# Fitting a nanobody to a DUF234 protein

The target is a DUF234 domain-containing protein from Streptosporangiales, possibly just one domain of it. The site spans an arginine-rich helix, the loop after it and several neighbouring segments.

Target sequence: MGFVNPFLAFYLGPLSRYRADIELGAGPDVVQALYEAMSEHLGQVYEEAFRDHLRRRAAARELGPRVVAVGPWWKDDGQDEIDAVVLAEPARTRVPVLVGEAEWSRTVDAERLRARLSRKAAKLTGDVDALTYAVCAREEVTHVREGVLPITAADVFRP

Starting nanobody: QVQLVESGGGLVQPGGRLRLSCAASGFDFSTANMQWYRQSPGTERELVAAIMSFGKRPDYGDSVKGRFTISRDNAKTTVYLEMNSLKPEDTATYYCSAIVNFREYWGRGTQVTVSS

Structure prediction before any mutation:
Amino acid sequence: MGFVNPFLAFYLGPLSRYRADIELGAGPDVVQALYEAMSEHLGQVYEEAFRDHLRRRAAARELGPRVVAVGPWWKDDGQDEIDAVVLAEPARTRVPVLVGEAEWSRTVDAERLRARLSRKAAKLTGDVDALTYAVCAREEVTHVREGVLPITAADVFRP
Amino acid sequence: QVQLVESGGGLVQPGGRLRLSCAASGFDFSTANMQWYRQSPGTERELVAAIMSFGKRPDYGDSVKGRFTISRDNAKTTVYLEMNSLKPEDTATYYCSAIVNFREYWGRGTQVTVSS
């Protein structure tokens, strides 16, 4: 079985809600609403592609030996979300080893995103300094320091 | 094209020390996972140590934890294994391994023998 065509998901998602208004020329308010819906949809698609990229790296043992799971994490209220958490099982206990976030932005500052991720991850683990921080941008990740794994769209969409 | 060349093996007495090196070429070393494996005759290869390109803490096999240290020098495209408090059980062929772009590459190995 093949994979879902991302252009079909993109086209059928946000554009279909506004098709009639676009055809009638409903003006700037519809254009702004369409832009916001398209931006949200692109963000969600990129987030899932980012997790799929991390799953491929985990399967190839590129995220370390003993990785057992990759998935999103959130608290019940939806206010604290992490796009990707990677769990390893070095003994009989699963522990977080990597947390990551993807932004559909040309350039992302790794220091800013790491700081935000670290605050969120403190609710997941008491040892945030032991984590690797995956930071995903469209084209460039800046201010990469030790403990940061920079990822771009070129990495995410490589066949 | 990809080359991994191990060196530094030899014969050493129990309690001794050795430092293995693995010189790498033919790929972007800065993005590669580097690993040391070892194998004794009649056994499967076992992970000794792993160090990621992104600087997280190295991972060690249980039998070598506290005695061995893996490190990398990106400028020299070289990974090292410092082996202290060597035991006869550490006798094996030691292999350098690189994982890059979803492929795994292996060196030819270097022999370490710990004997009186």

All structures and outcomes here are model predictions, untested by experiment. Numbering is sequential along each chain, and edits always refer to the binder, whose variable loops are CDR1, CDR2 and CDR3.

## The binding loops and the target helix

Q: Is D59→E + F102→D a gain or a loss for predicted binding?

A: Seemingly a loss against the start. Binder D59, in CDR2, forms a salt bridge with target R66, while F102, in CDR3, lies against target R56, R57 and A60. The variant cannot be placed reliably, and neither edit can be singled out.

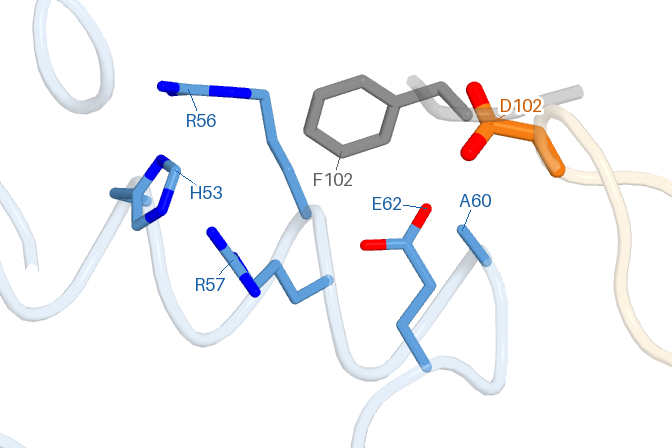
F102→D beside target R56, R57 and A60, with the old side chain gray, the new one orange and target residues blue. Throughout, dashed lines are the polar contacts of just the one model drawn; the text goes by what most predictions agree on, which may be fewer bonds.

Q: How should A50→W + F54→H rank against the starting design?

A: Above it, by prediction, and both CDR2 edits carry forward. Binder A50 hardly reaches target P65, whereas tryptophan covers target L63, G64 and P65, plausibly filling empty space. The pose shifts: binder F54 lay against target T132 and L149, but H54 meets target A130 and G147 and hydrogen-bonds to the L131 backbone. Either edit could drive the gain.

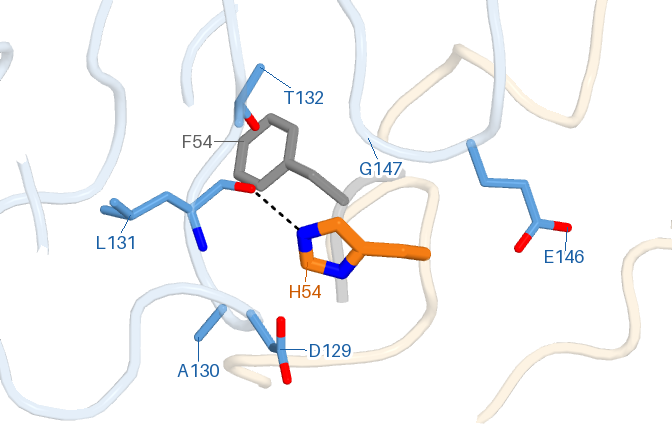
F54→H near target A130, L131 and G147, with the old binder laid onto the new pose.

Q: Would N33→K bind less well than the best design so far?

A: Yes, far less well in the model. Binder N33, in CDR1, hydrogen-bonds to the backbone of target E62. Lysine yields no dependable pose, perhaps because it is too long for that close approach.

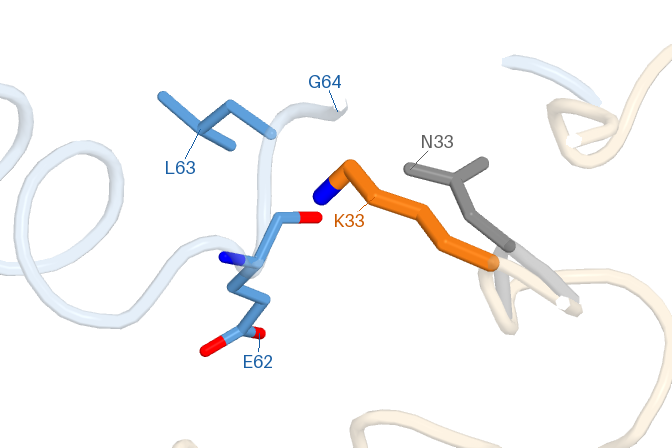
N33→K laid onto the earlier pose, beside target E62, L63 and G64.

Q: Where does N33→S + N101→S land relative to the best design so far?

A: Below it, as computed. Binder S33 keeps the bond to target E62. In CDR3, however, S101 loses asparagine's hydrogen bond to target R57 and the backbone bond to target E62. Binder H54 and K56 also lose contacts, so the cost may be distributed.

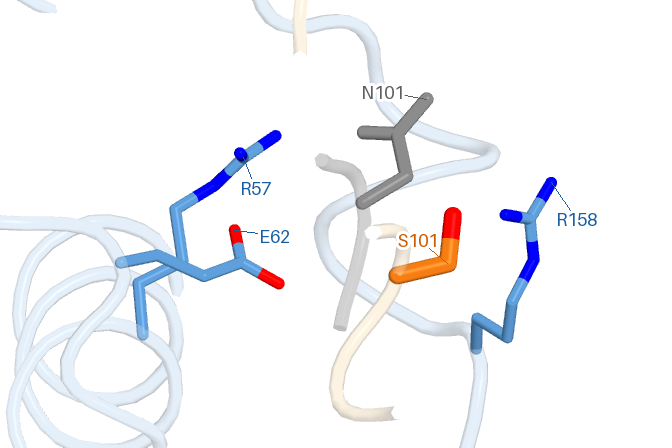
N101→S with target R57, E62 and R158.

Q: Would you call F102→M a gain or a loss?

A: A large predicted gain, and it carries forward. Methionine keeps the contacts with target R56, R57 and A60 and the backbone bond to target E62, giving up target H53. A flexible nonpolar chain may fit the arginines' hydrocarbon stems better than a rigid ring, though the contacts alone do not explain so large a gain.

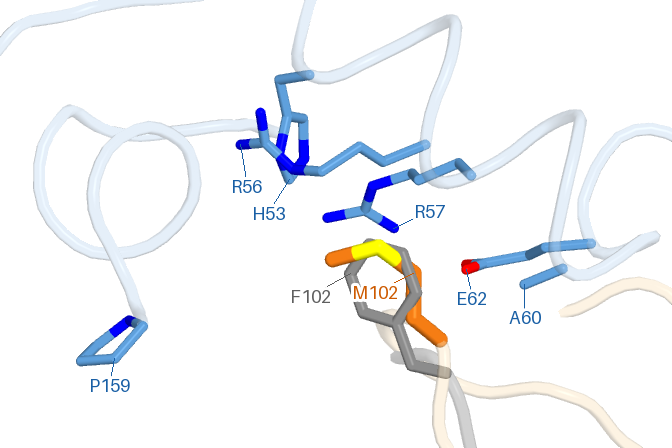
F102→M beside target H53, R56, R57 and A60.

## CDR2 and CDR3 around target A130, R61 and E62

Q: How should H54→Y + I99→P rank against the best design so far?

A: Far below it in predicted binding, with no trustworthy pose. Tyrosine may be too large where binder H54 bonds to the target L131 backbone. Proline may distort CDR3 where I99 rests on target R61 and E62.

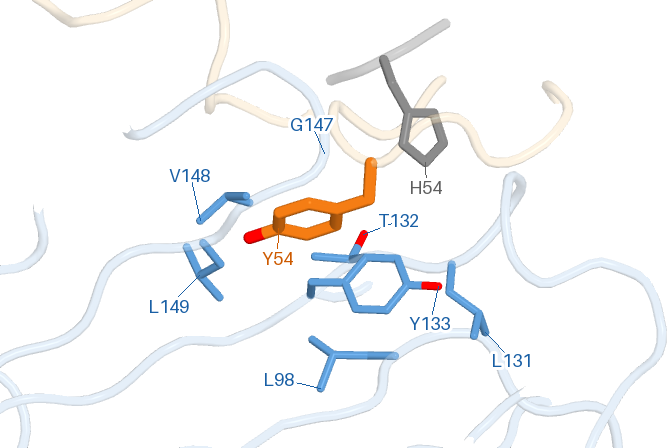
H54→Y laid onto the earlier pose, near target L131, T132 and G147.

Q: Would M52→L + I99→L bind less well than the best design so far?

A: Yes, it is expected to bind much less well. Binder M52 contacts target T132, and I99 contacts target R61 and E62, but the variant's placement is uncertain. Both edits preserve hydrophobicity, suggesting that shape matters at one or both positions.

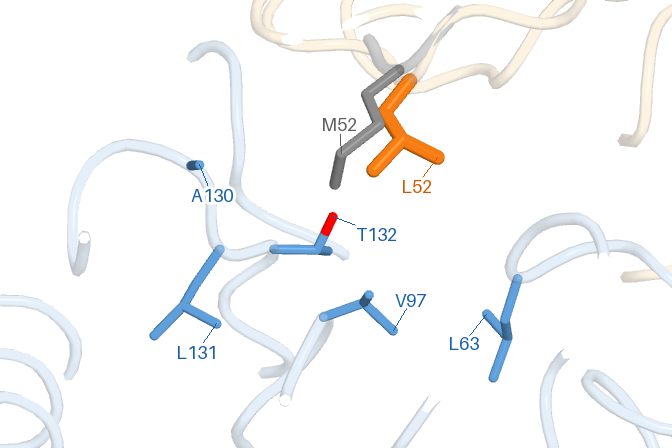
M52→L laid onto the earlier pose, near target V97 and T132.

Q: Where does S30→A + M102→L land?

A: About on par in the model, so neither edit is kept. Binder position 30, in CDR1, only grazes target E146 either way. L102 loses target A60 but holds target R56, R57 and E62, suggesting that another aliphatic chain can serve here.

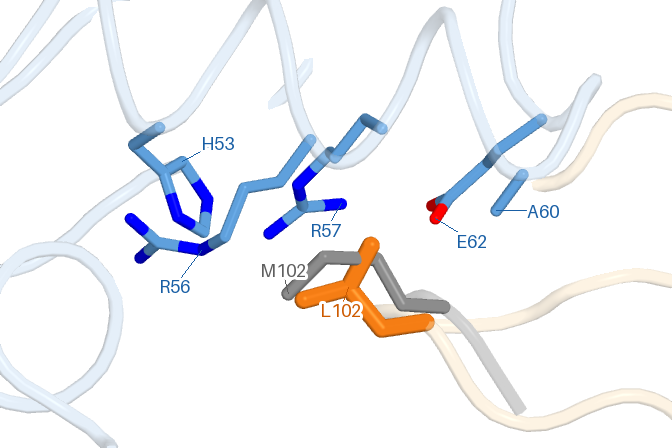
M102→L beside target R56, R57 and A60.

Q: Is S53→I + I99→Q a gain or a loss, in your view?

A: A large predicted loss. Binder I53 touches target T132 and G147 but lacks serine's hydroxyl, and the hydrogen bond to the G147 backbone disappears. Q99 still meets target R61 and E62, now with a polar chain. Either change could be costly.

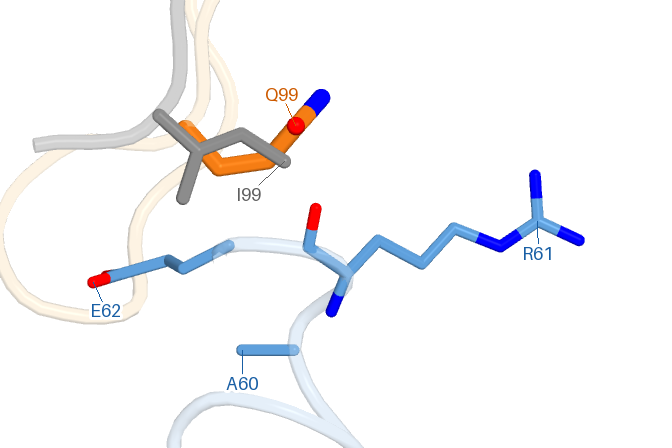
I99→Q with target A60, R61 and E62.

Q: How should D59→Y + I99→Y rank against the best design so far?

A: Far below it, as modelled. Binder Y59 replaces the salt bridge to target R66 with a hydrogen bond. Y99 adds contact with target A60, including a hydrogen bond, but binder N101 loses its backbone bond to target E62. New contacts apparently need not repay those they displace.

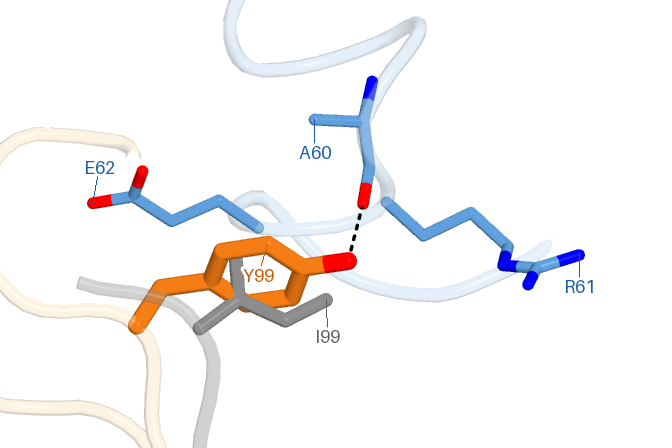
I99→Y with target A60, R61 and E62.

Q: Would I99→F bind less well than the best design so far?

A: Yes, far less well by prediction. The ring keeps target E62 but loses target R61, and binder N101 loses its bonds to target R57 and E62. This edit isolates position 99 and suggests that aromatic bulk there unsettles neighbouring CDR3 contacts.

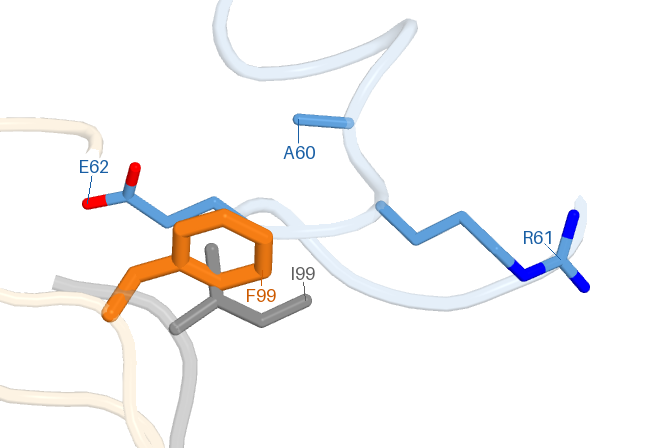
I99→F with target A60, R61 and E62.

## The rim and its polar contacts

Q: Where does V100→N land relative to the best design so far?

A: Below it in computed binding. Both valine and asparagine at this CDR3 position merely brush target E62, so the contacts do not explain the drop.

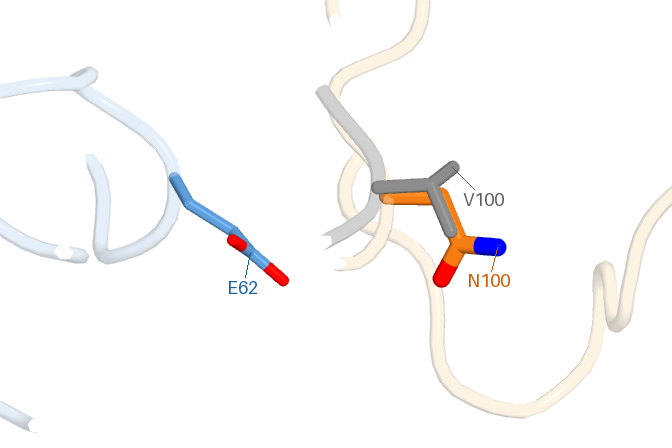
V100→N beside target E62.

Q: Is K56→L a gain or a loss for predicted binding?

A: Seemingly a large loss. Binder K56, in CDR2, only skims target D129 and A130, while leucine settles against A130. Closer packing may not compensate for losing a water-friendly positive charge near the acidic D129.

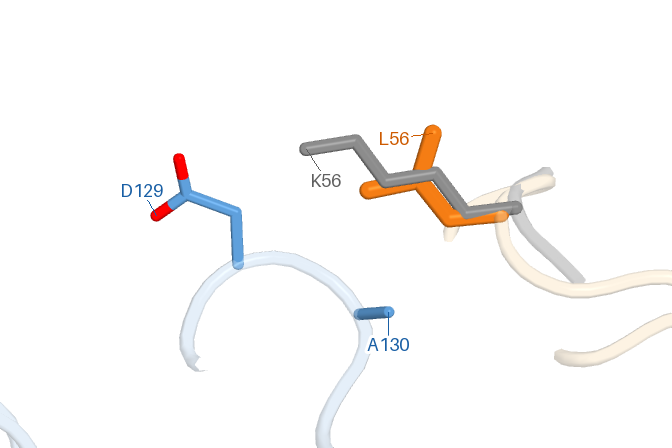
K56→L beside target D129 and A130.

Q: How should H54→Q + R57→K rank against the best design so far?

A: Far below it in the model, which finds no reliable pose. Binder H54 bonds to the target L131 backbone, and binder R57 forms a salt bridge with target D127. The replacements retain polarity and charge, so the geometry of the ring or the guanidinium group may matter.

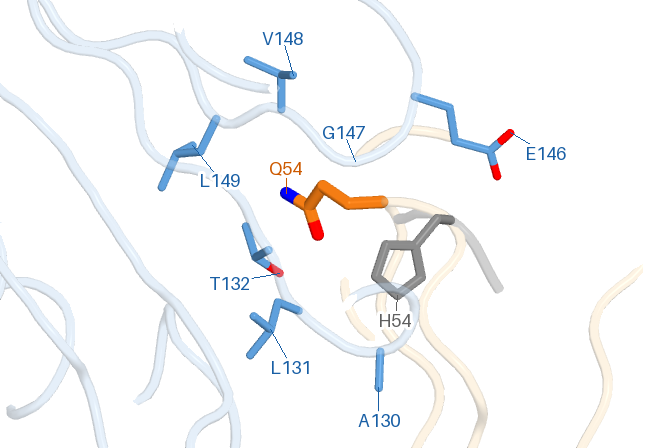
H54→Q laid onto the earlier pose, near target A130, L131 and G147.

Q: Would E104→W bind less well than the best design so far?

A: Yes, predicted binding falls steeply. Binder E104, in CDR3, forms a salt bridge with target R61, whereas tryptophan lies against target R94 instead. A bulky neutral ring seems a poor substitute for that charge pair.

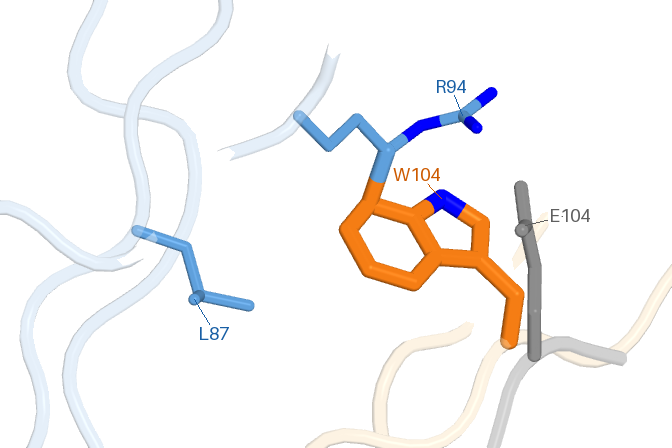
E104→W near target L87 and R94, with the old binder laid onto the new pose.

Q: Where does N101→P land?

A: Far below the best design so far, by prediction, and without a credible pose. Binder N101 hydrogen-bonds to target R57 and D155 and has a backbone bond with target E62. Proline has neither a side-chain amide nor a backbone NH, so it probably cannot sustain this network.

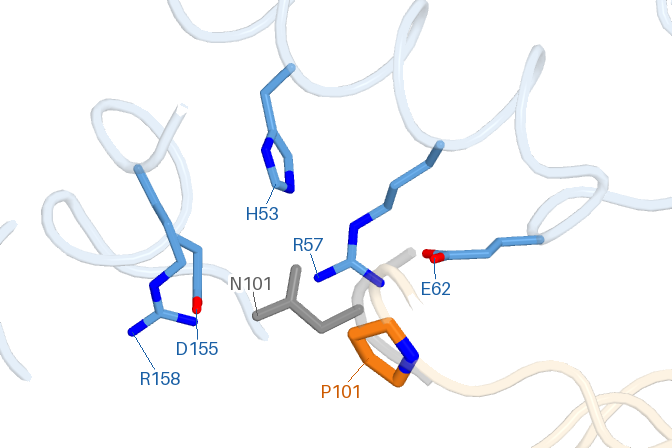
N101→P laid onto the earlier pose, near target R57, E62 and D155.

## The target's P65 loop and its surroundings

Q: Would you call M52→P + D59→E a gain or a loss?

A: A large predicted gain, and both edits carry forward. Binder E59 keeps aspartate's contacts with target P65 and R66. P52 largely withdraws from target T132, while binder H54 gains a hydrogen bond to the target A130 backbone. Proline may hold CDR2 in a favorable shape, though neither edit is isolated. D59→E also appears in the first trial, so a losing pair need not condemn both its members.

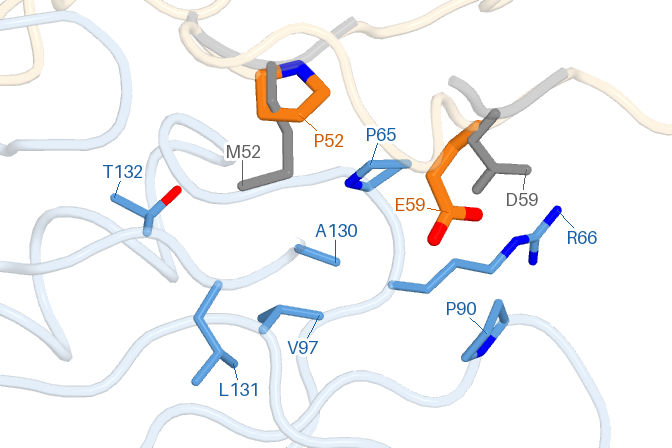
M52→P + D59→E with target P65, R66, A130 and T132.

Q: How should W50→I + M102→E rank against the best design so far?

A: Far below it, as computed. Binder I50 keeps target P65 but gives up target L63 and G64. E102 gains salt bridges with target R56 and R158 while losing target A60. The lost packing may outweigh these charge pairs, which must also compete with water.

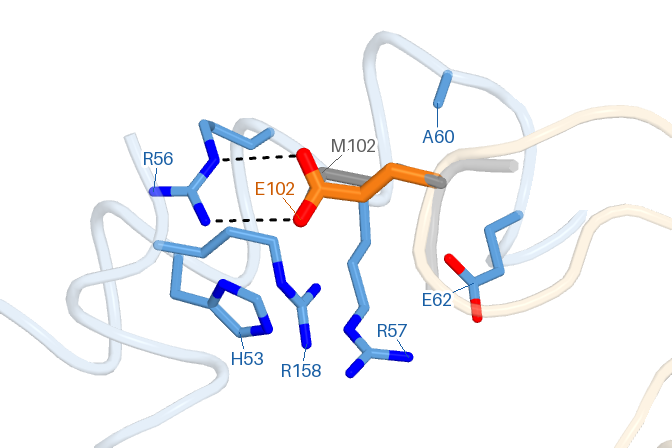
M102→E with target R56, R57, A60 and R158.

## The whole interface

The best design overall carries A50→W + M52→P + F54→H + D59→E + F102→M and is predicted to bind far better than the start.

Final sequence: QVQLVESGGGLVQPGGRLRLSCAASGFDFSTANMQWYRQSPGTERELVAWIPSHGKRPEYGDSVKGRFTISRDNAKTTVYLEMNSLKPEDTATYYCSAIVNMREYWGRGTQVTVSS

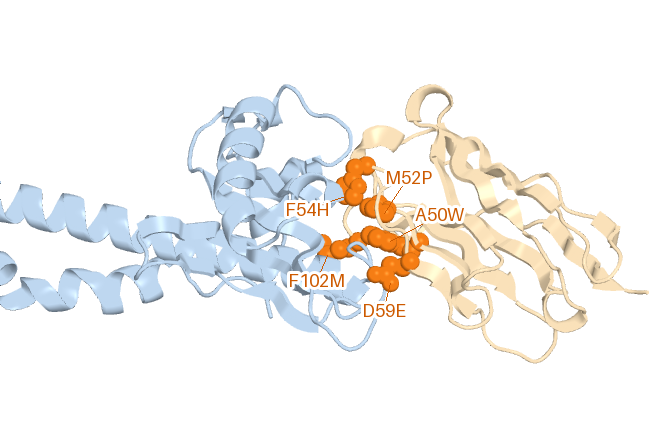
The final complex, with the target pale blue, the binder pale orange and side chains that differ from the start as orange spheres.

In CDR3, the predictions favor an aliphatic chain at binder position 102, methionine or perhaps leucine, against the target helix. They also favor isoleucine at 99 against target R61 and E62, and asparagine at 101 for its hydrogen bonds. In CDR1, binder N33 supplies a short polar link to the target E62 backbone.

In CDR2, they favor broad W50 over target L63 to P65, proline at 52, S53 and H54 bonding to the target backbone, and an acid at 59 facing target R66. Binder R57 pairs with target D127. These CDR2 preferences all rest on paired edits, so individual credit is uncertain.

The predictions argue against an aromatic ring at binder position 99, lysine at 33, asparagine at 100, proline at 101, and trading the charges of K56 or E104 for hydrophobic bulk. Although the target helix is rich in arginine, neither variant with an acid at binder position 102 comes out ahead, so nonpolar fit appears to suit that spot better than opposite charge.